Mutations in a minibinder against a Lachnospiraceae restriction endonuclease subunit S

The target was restriction endonuclease subunit S from Lachnospiraceae, possibly a single domain of it.

Target sequence: LKKQELKQLDTFVKSRFVELFGDPYVNPLKWKRLKIKDAVTIEPQNGLYKPQSDYVADGTGTPILRIDGFYNGRVTDFGSLKRLKCSGMEQQRYLLLEDDIVINRVNSIEYLGKCAHIKGLLEDTVYESNMMRMHFDPEHYNPVYICKLLCSQYIYDQIVNHAKKAVNQASINQKDVLDFNIYQPPLELQNQFADFVVSVDKSK

Starting binder sequence: MRRRRRRRREEFEAEARQAIEQAMEMLRSNGLSPDDIKEARREIRQLAEDIDDPEEFYDAAIDIVFDRLREAQRR

The predicted pose of the binder on its target:
């Protein structure tokens, strides 16, 4: 019963998205179409690779977001992230910012291109090399809106079309992500959607 | 000016080493032979002769990894 109610709430979010913005495949409201390249203030940037020996279990070090740390557009629990030894230079270069969007760049094809909106950081946190971070222009994009678009089938089909594939793994690179087609609905409408999503999240 | 150019090169080399380590781990975890891994490492290291941007180096290294994975899967 509770799982069914949570699924219904997620369906409400998807339905609200289509109600407000239209089906992205059709673009019935004729929103401006553009490439991610023209929508970001920080272009996709690869994350940090560290060998397993640099990971720590004693509560010291720097938290690192890994590809198993987010689901359905959100980081599951910032407080439970693995931690690693990280120099000050590495931390500065790979620091996540509030409202960053991360995108999975290497995984099985099913999980490739999965996105999360970075919201609610507890401390300075870095991200692993199996993803890229980017930052959308806040004058034109609400991060809740764009994260939901990026998690759509419309974007997934673009991910699959760009992907370099092997049997058990697939990858996309920065050029692929920059070339994704997206839309720019009015920011106020994006904000209305974001308020709805926050309201739904509070009821869960 | 010479100091800043030296510092940028040292930062690139550190990041290139990270990319190489990740590439080698990807190849090992997919069961490539030691000889194939050794050859891939050589090919990836040679990218630094023409690439001085860390993001470009990562992308090129990953391309080599995937080419090698596909080649090994055909055998």
């Amino acid at each position: 019963l509770k799982k069914q109610e949570l699924k219904q709430l997620d369906t409400f979010v998807k339905s609200r998205f289509v109600e407000l913005f239209g089906d992205p495949y059709v673009n019935p409201l004729k929103w401006k179409r553009l490439k991610i390249k023209d929508a970001v203030t920080i272009e996709p940037q690869n994350g940090l690779y560290k060998p397993q020996s640099d990971y720590v279990a004693d509560g010291t070090g720097t938290p690192i977001l890994r590809i198993d740390g987010f689901y359905n557009g959100r980081v599951t629990d910032f407080g439970s992230l693995k931690r690693l030894k990280c120099s000050g230079m590495e931390q500065q270069r790979y620091l996540l910012l509030e409202d960053d969007i991360v995108i999975n760049r290497v995984n099985s094809i099913e999980y490739l291109g999965k996105c999360a909106h970075i919201k609610g950081l507890l401390e300075d946190t870095v991200y692993e090399s199996n993803m890229m971070r980017m930052h959308f222009d806040p004058e034109h994009y609400n991060p809740v809106y764009i994260c939901k678009l990026l998690c759509s089938q419309y974007i997934y089909d673009q991910i699959v079309n760009h992907a370099k594939k092997a049997v058990n793994q697939a990858s996309i690179n920065q050029k692929d992500v920059l070339d994704f087609n997206i839309y720019q609905p009015p920011l106020e409408l994006q904000n209305q959607f974001a308020d709805f999503v926050v309201s739904v999240d509070k009821s869960k | 000016m010479r100091r800043r150019r030296r510092r940028r090169r040292e930062e690139f080399e550190a990041e290139a080493r990270q990319a190489i380590e990740q590439a080698m781990e990807m190849l090992r975890s997919n069961g490539l032979s030691p000889d194939d891994i050794k050859e891939a490492r050589r090919e990836i290291r040679q990218l630094a002769e023409d690439i001085d941007d860390p993001e470009e180096f990562y992308d090129a290294a990953i391309d080599i990894v995937f080419d090698r994975l596909r080649e090994a899967q055909r055998r």

Every structure and every effect on binding described here came from computation, not experiment.

The first mutant was F66E. In the binder's third helix, F66 lay against target loop residues K164, K165, A166, Q169, A170 and S171. Scoring suggested far poorer binding, and the starting sequence remained the working design. The mutant could not be placed reliably on the target. Despite the nearby lysines, a carboxylate was probably a poor substitute for a broad nonpolar ring.

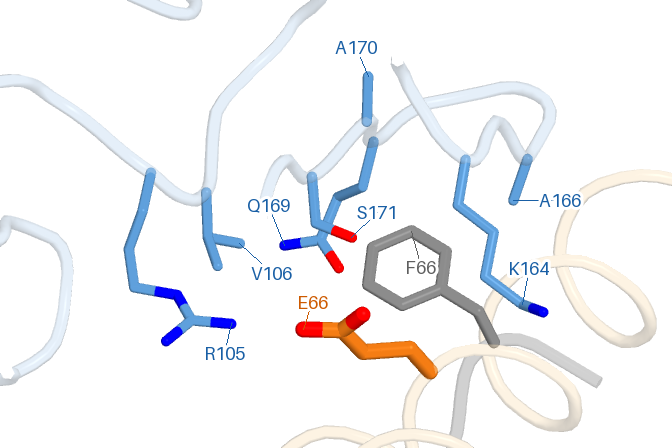
F66E laid onto the earlier pose, with the old side chain gray, the new one orange and target residues, including K164, A166 and Q169, blue. Here and below, any dashes link polar atoms that lie close in one sampled model; only those that persist from model to model count as bonds in the text.

F66N put a small, neutral amide against the same loop. In silico, affinity fell far below that of the working design, and the mutation was dropped. With no dependable binding arrangement again, charge alone seemed unlikely to be the problem. The loss of nonpolar surface fitted both results.

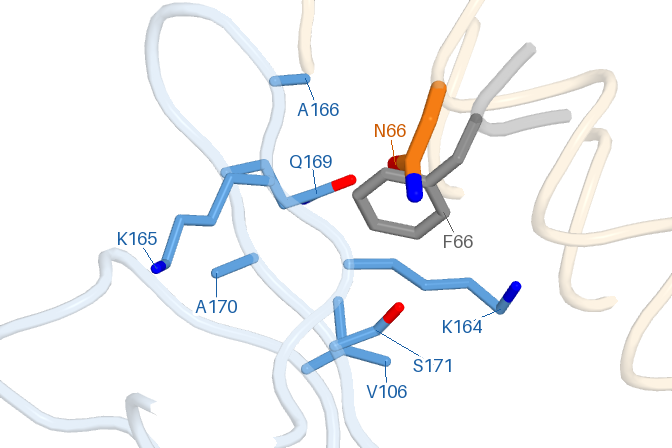
F66N beside target K164, A166, Q169 and S171.

L69W enlarged a third-helix leucine that only grazed target A166 and Q169. This mutant was predicted to bind far more loosely and was set aside. No credible complex emerged, though the bulky indole may have crowded the loop.

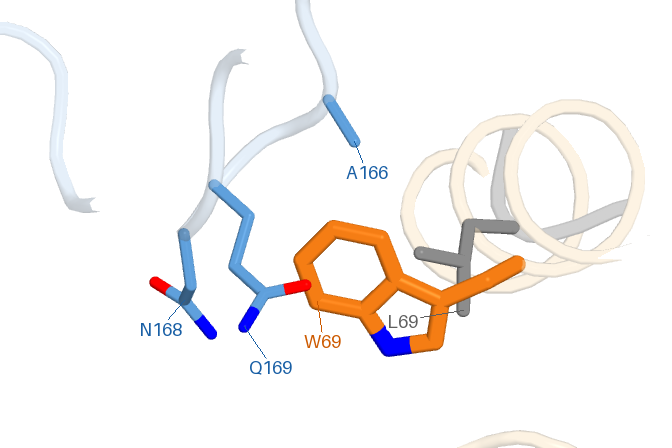
L69W laid onto the earlier pose, near target A166, N168 and Q169.

M26F changed a first-helix methionine in marginal contact with target V106 and Q169. Scoring suggested essentially unchanged binding, so M26 stayed. The ring settled against both residues, while binder Q18 reached target Y49 and binder L69 pressed against Q169. The extra contact brought no evident benefit.

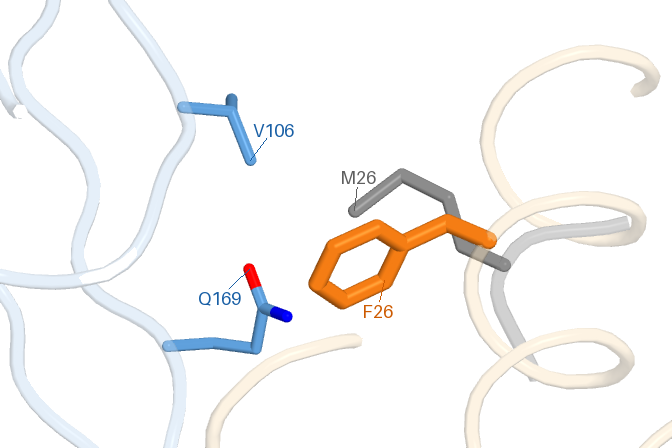
M26F with target V106 and Q169.

F66Y added a hydroxyl to the ring lying against the target's K164 to S171 loop. Computed affinity declined, though less steeply than with glutamate or asparagine, and F66 was retained. The mutant's placement was uncertain. Keeping the ring probably preserved some packing, but the hydroxyl may have lacked room or a hydrogen-bond partner.

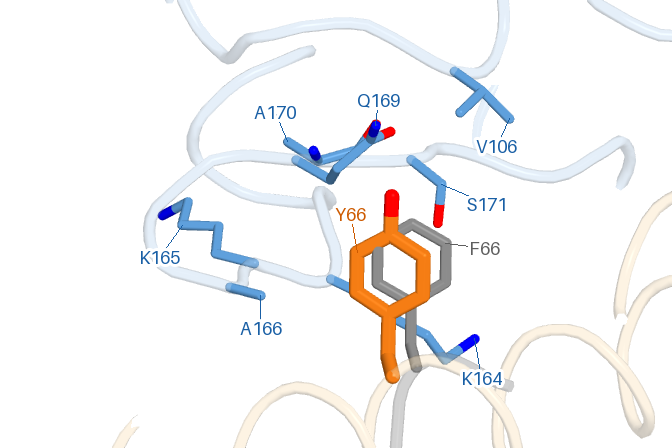
F66Y among target V106, K164, A166 and S171.

D59P replaced a third-helix aspartate that formed a salt bridge with target R105 and touched N173. The prediction was a far looser binder, which was not kept. There was no trustworthy complex to inspect. Proline removed the charge and, lacking a backbone amide hydrogen, could also have distorted the helix.

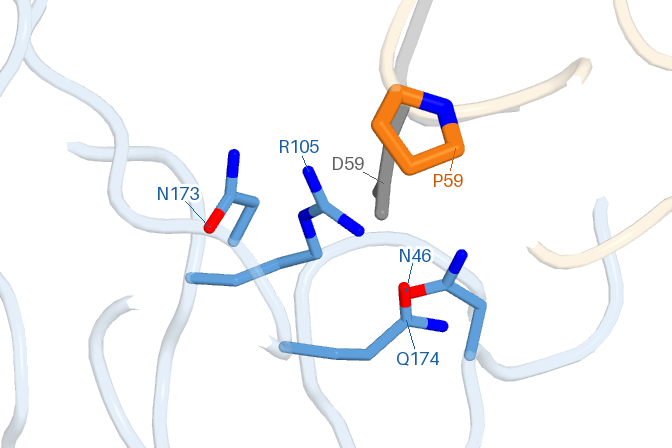
D59P laid onto the earlier pose, near target N46, R105, N173 and Q174.

D59Y exchanged that aspartate, next to target R105 and N173, for a large aromatic residue with a polar tip. Scoring suggested far poorer binding, and D59 stayed. No convincing fit was found. Tyrosine sits in a helix more readily than proline, so lost charge or added bulk was the likelier cause.

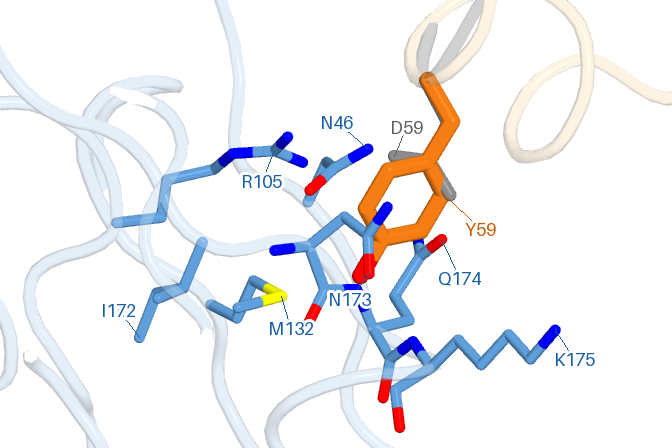
D59Y laid onto the earlier pose, near target R105, M132, N173 and Q174.

D59F placed a wholly nonpolar ring at the same site. In silico, affinity dropped far below that of the working design, which remained unchanged. This mutant also had no reliable placement. Together, the three replacements suggested that this polar patch preferred a small acidic side chain, although they did not separate charge from shape.

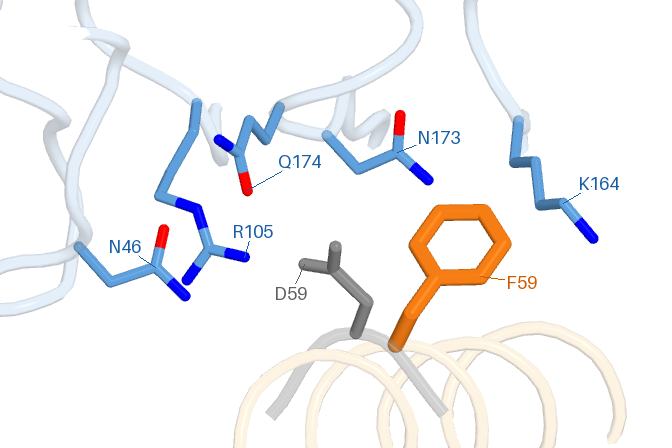
D59F with target N46, R105, K164 and N173.

L69I altered the branching of the leucine that brushed target A166 and Q169. Predicted binding was on par with the working design, and leucine was retained. Isoleucine skimmed only A166, and binder Q73 lost its hydrogen bond to the backbone of target V167. The position appeared to accept a similarly sized aliphatic residue, in contrast to tryptophan.

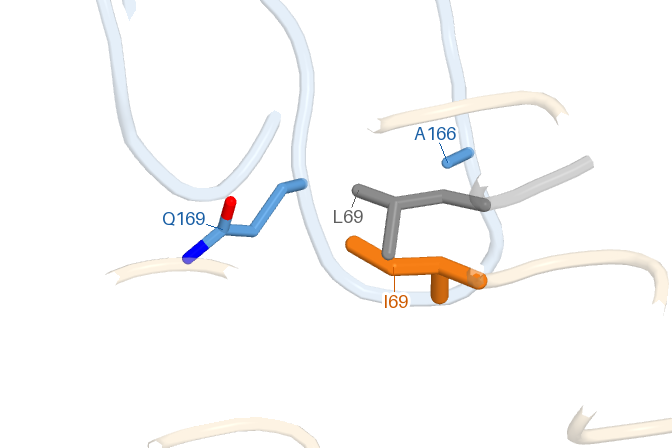
L69I beside target A166 and Q169.

Y58M replaced a third-helix tyrosine that rested on target N46. Scoring suggested better binding, and this mutant became the working design. Methionine lay against target R105 instead. Binder D59 traded its salt bridge with R105 for one with target K164 and gained a hydrogen bond to N173, while binder Q73 lost its bond to the V167 backbone. A slimmer, flexible side chain may have let the helix settle more comfortably. The shift also suggested that D59 was not tied to one basic partner.

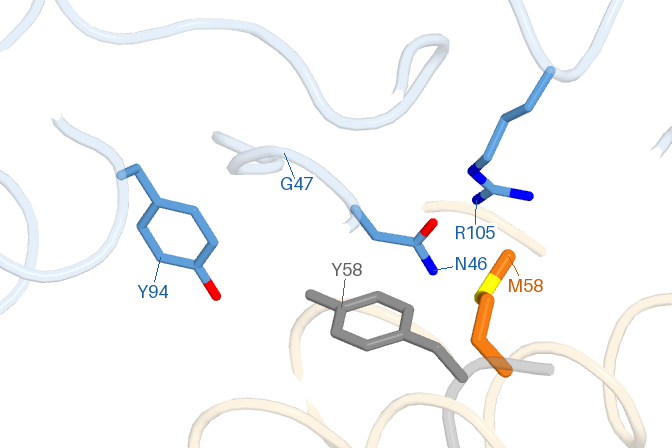
Y58M with target N46, G47, Y94 and R105.

E15L, made on the Y58M background, changed a first-helix glutamate that touched target R93 and formed a salt bridge with it. Modelled affinity improved, and the mutation joined the working design. Leucine packed against target R93 and Y94. Binder Q18 swapped its hydrogen bond to the target Y49 backbone for one to E90, and binder N30 bonded to target Q169. Binder Q22 lost its bond to target N130, and binder E55 shifted its packing from target N46 toward Q45. Covering the tyrosine ring and the arginine's aliphatic stem was plausibly worth more than an exposed salt bridge.

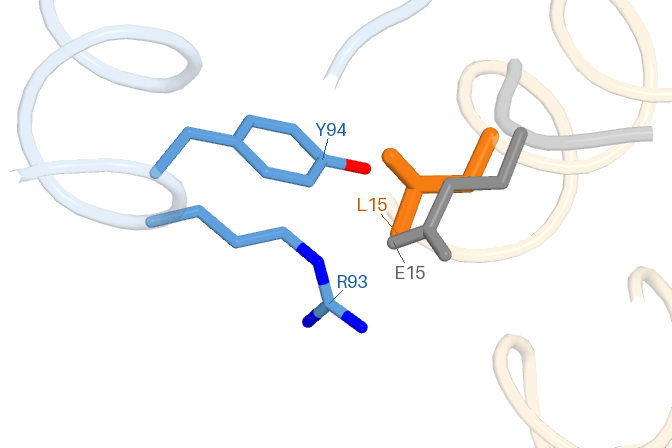
E15L against target R93 and Y94.

F66M replaced the phenylalanine, which now contacted target K164, A166, Q169, A170 and S171. The mutant was predicted to bind about as tightly as the working design, so F66 was kept. Methionine covered the same residues plus K165. Among smaller shifts, binder Q22 regained its bond to target N130, binder I62 met target R105, and binder N30 lost its bond to target Q169. The site apparently needed nonpolar bulk but not necessarily a ring.

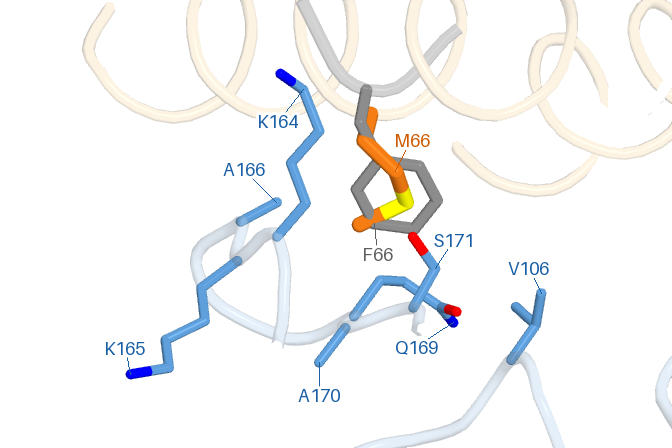
F66M among target K164, K165, A166, Q169 and S171.

F66Q set a polar side chain of roughly methionine's length against the same loop. Scoring suggested far poorer binding, and the mutation was discarded. No dependable complex was obtained. The contrast with methionine pointed to polarity, more than reach, as the problem.

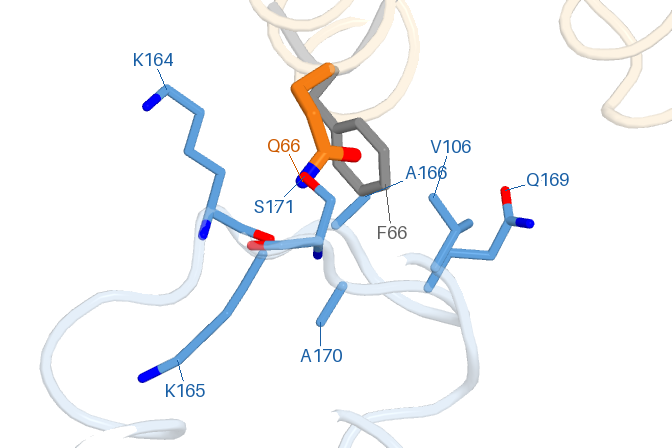
F66Q laid onto the earlier pose, near target V106, K164, A166 and Q169.

E21F changed a first-helix glutamate that leaned on target Y49. In silico, affinity declined relative to the working design, and E21 stayed. Phenylalanine still packed on Y49 and found no new partner. The contacts did not explain the decline.

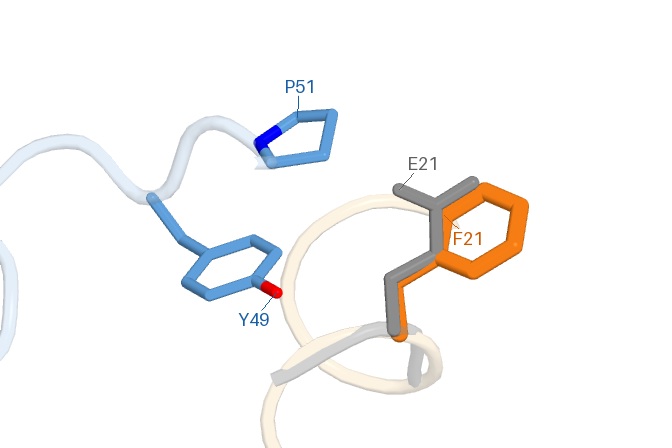
E21F near target Y49 and P51.

E55H replaced a glutamate early in the third helix that touched target Q45 and Q174, hydrogen-bonded to N46 and Q174, and formed a salt bridge with R93. The predicted result was tighter binding, and the mutation entered the working design. Histidine packed against target Q45 and Y94 and held N46 through hydrogen bonds involving the backbones, without the salt bridge. Binder L15 moved from target R93 to M89, binder M58 reached target S129, and binder Q22 recovered its bond to target N130. A compact ring that could both pack and hydrogen-bond probably suited this partly aromatic site.

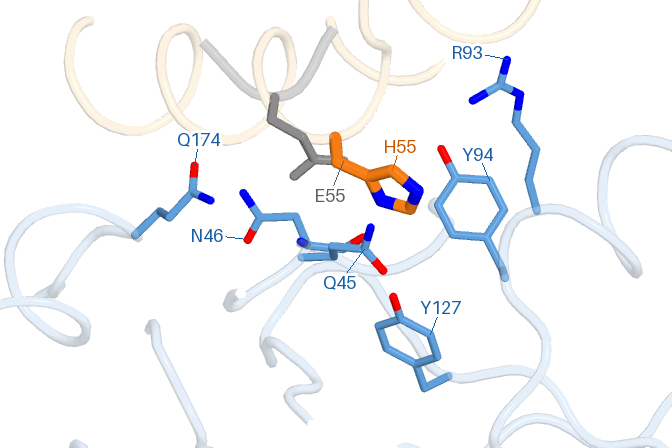
E55H with target Q45, N46, R93, Y94 and Q174.

The best design overall carried Y58M, E15L and E55H. It was predicted to bind far better than the starting design, with a confidently modelled interface.

Final binder sequence: MRRRRRRRREEFEALARQAIEQAMEMLRSNGLSPDDIKEARREIRQLAEDIDDPHEFMDAAIDIVFDRLREAQRR

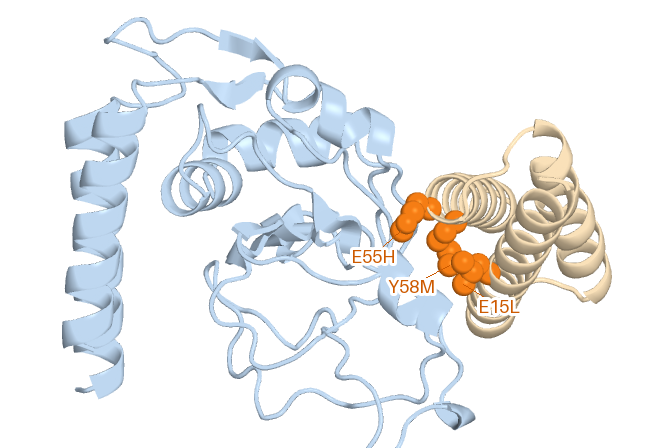
The final complex, with the target pale blue, the binder pale orange and the side chains that differ from the start as orange spheres.

The predictions favored an interface built mainly on the binder's third helix. Position 66 needed a sizeable nonpolar side chain, phenylalanine or methionine, against the target's K164 to S171 loop. Position 59 did best as aspartate, near target R105 and N173. Flexible methionine was preferred at 58, by target N46 and S129, and histidine at 55, by Q45, N46 and Y94. On the first helix, leucine at 15 suited target M89 and Y94. Neither starting salt bridge to target R93 proved necessary.

The final model also paired binder D63 with target R105, binder D67 with target K164, and binder Q22 with target S129 and N130, but none of these binder positions was mutated, so their importance remained untested. The changes to avoid, as predicted, were polar or charged groups at 66, even tyrosine's hydroxyl, proline or aromatics at 59, tryptophan at 69 and phenylalanine at 21. Phenylalanine at 26 and isoleucine at 69 were tolerated but offered no computed gain.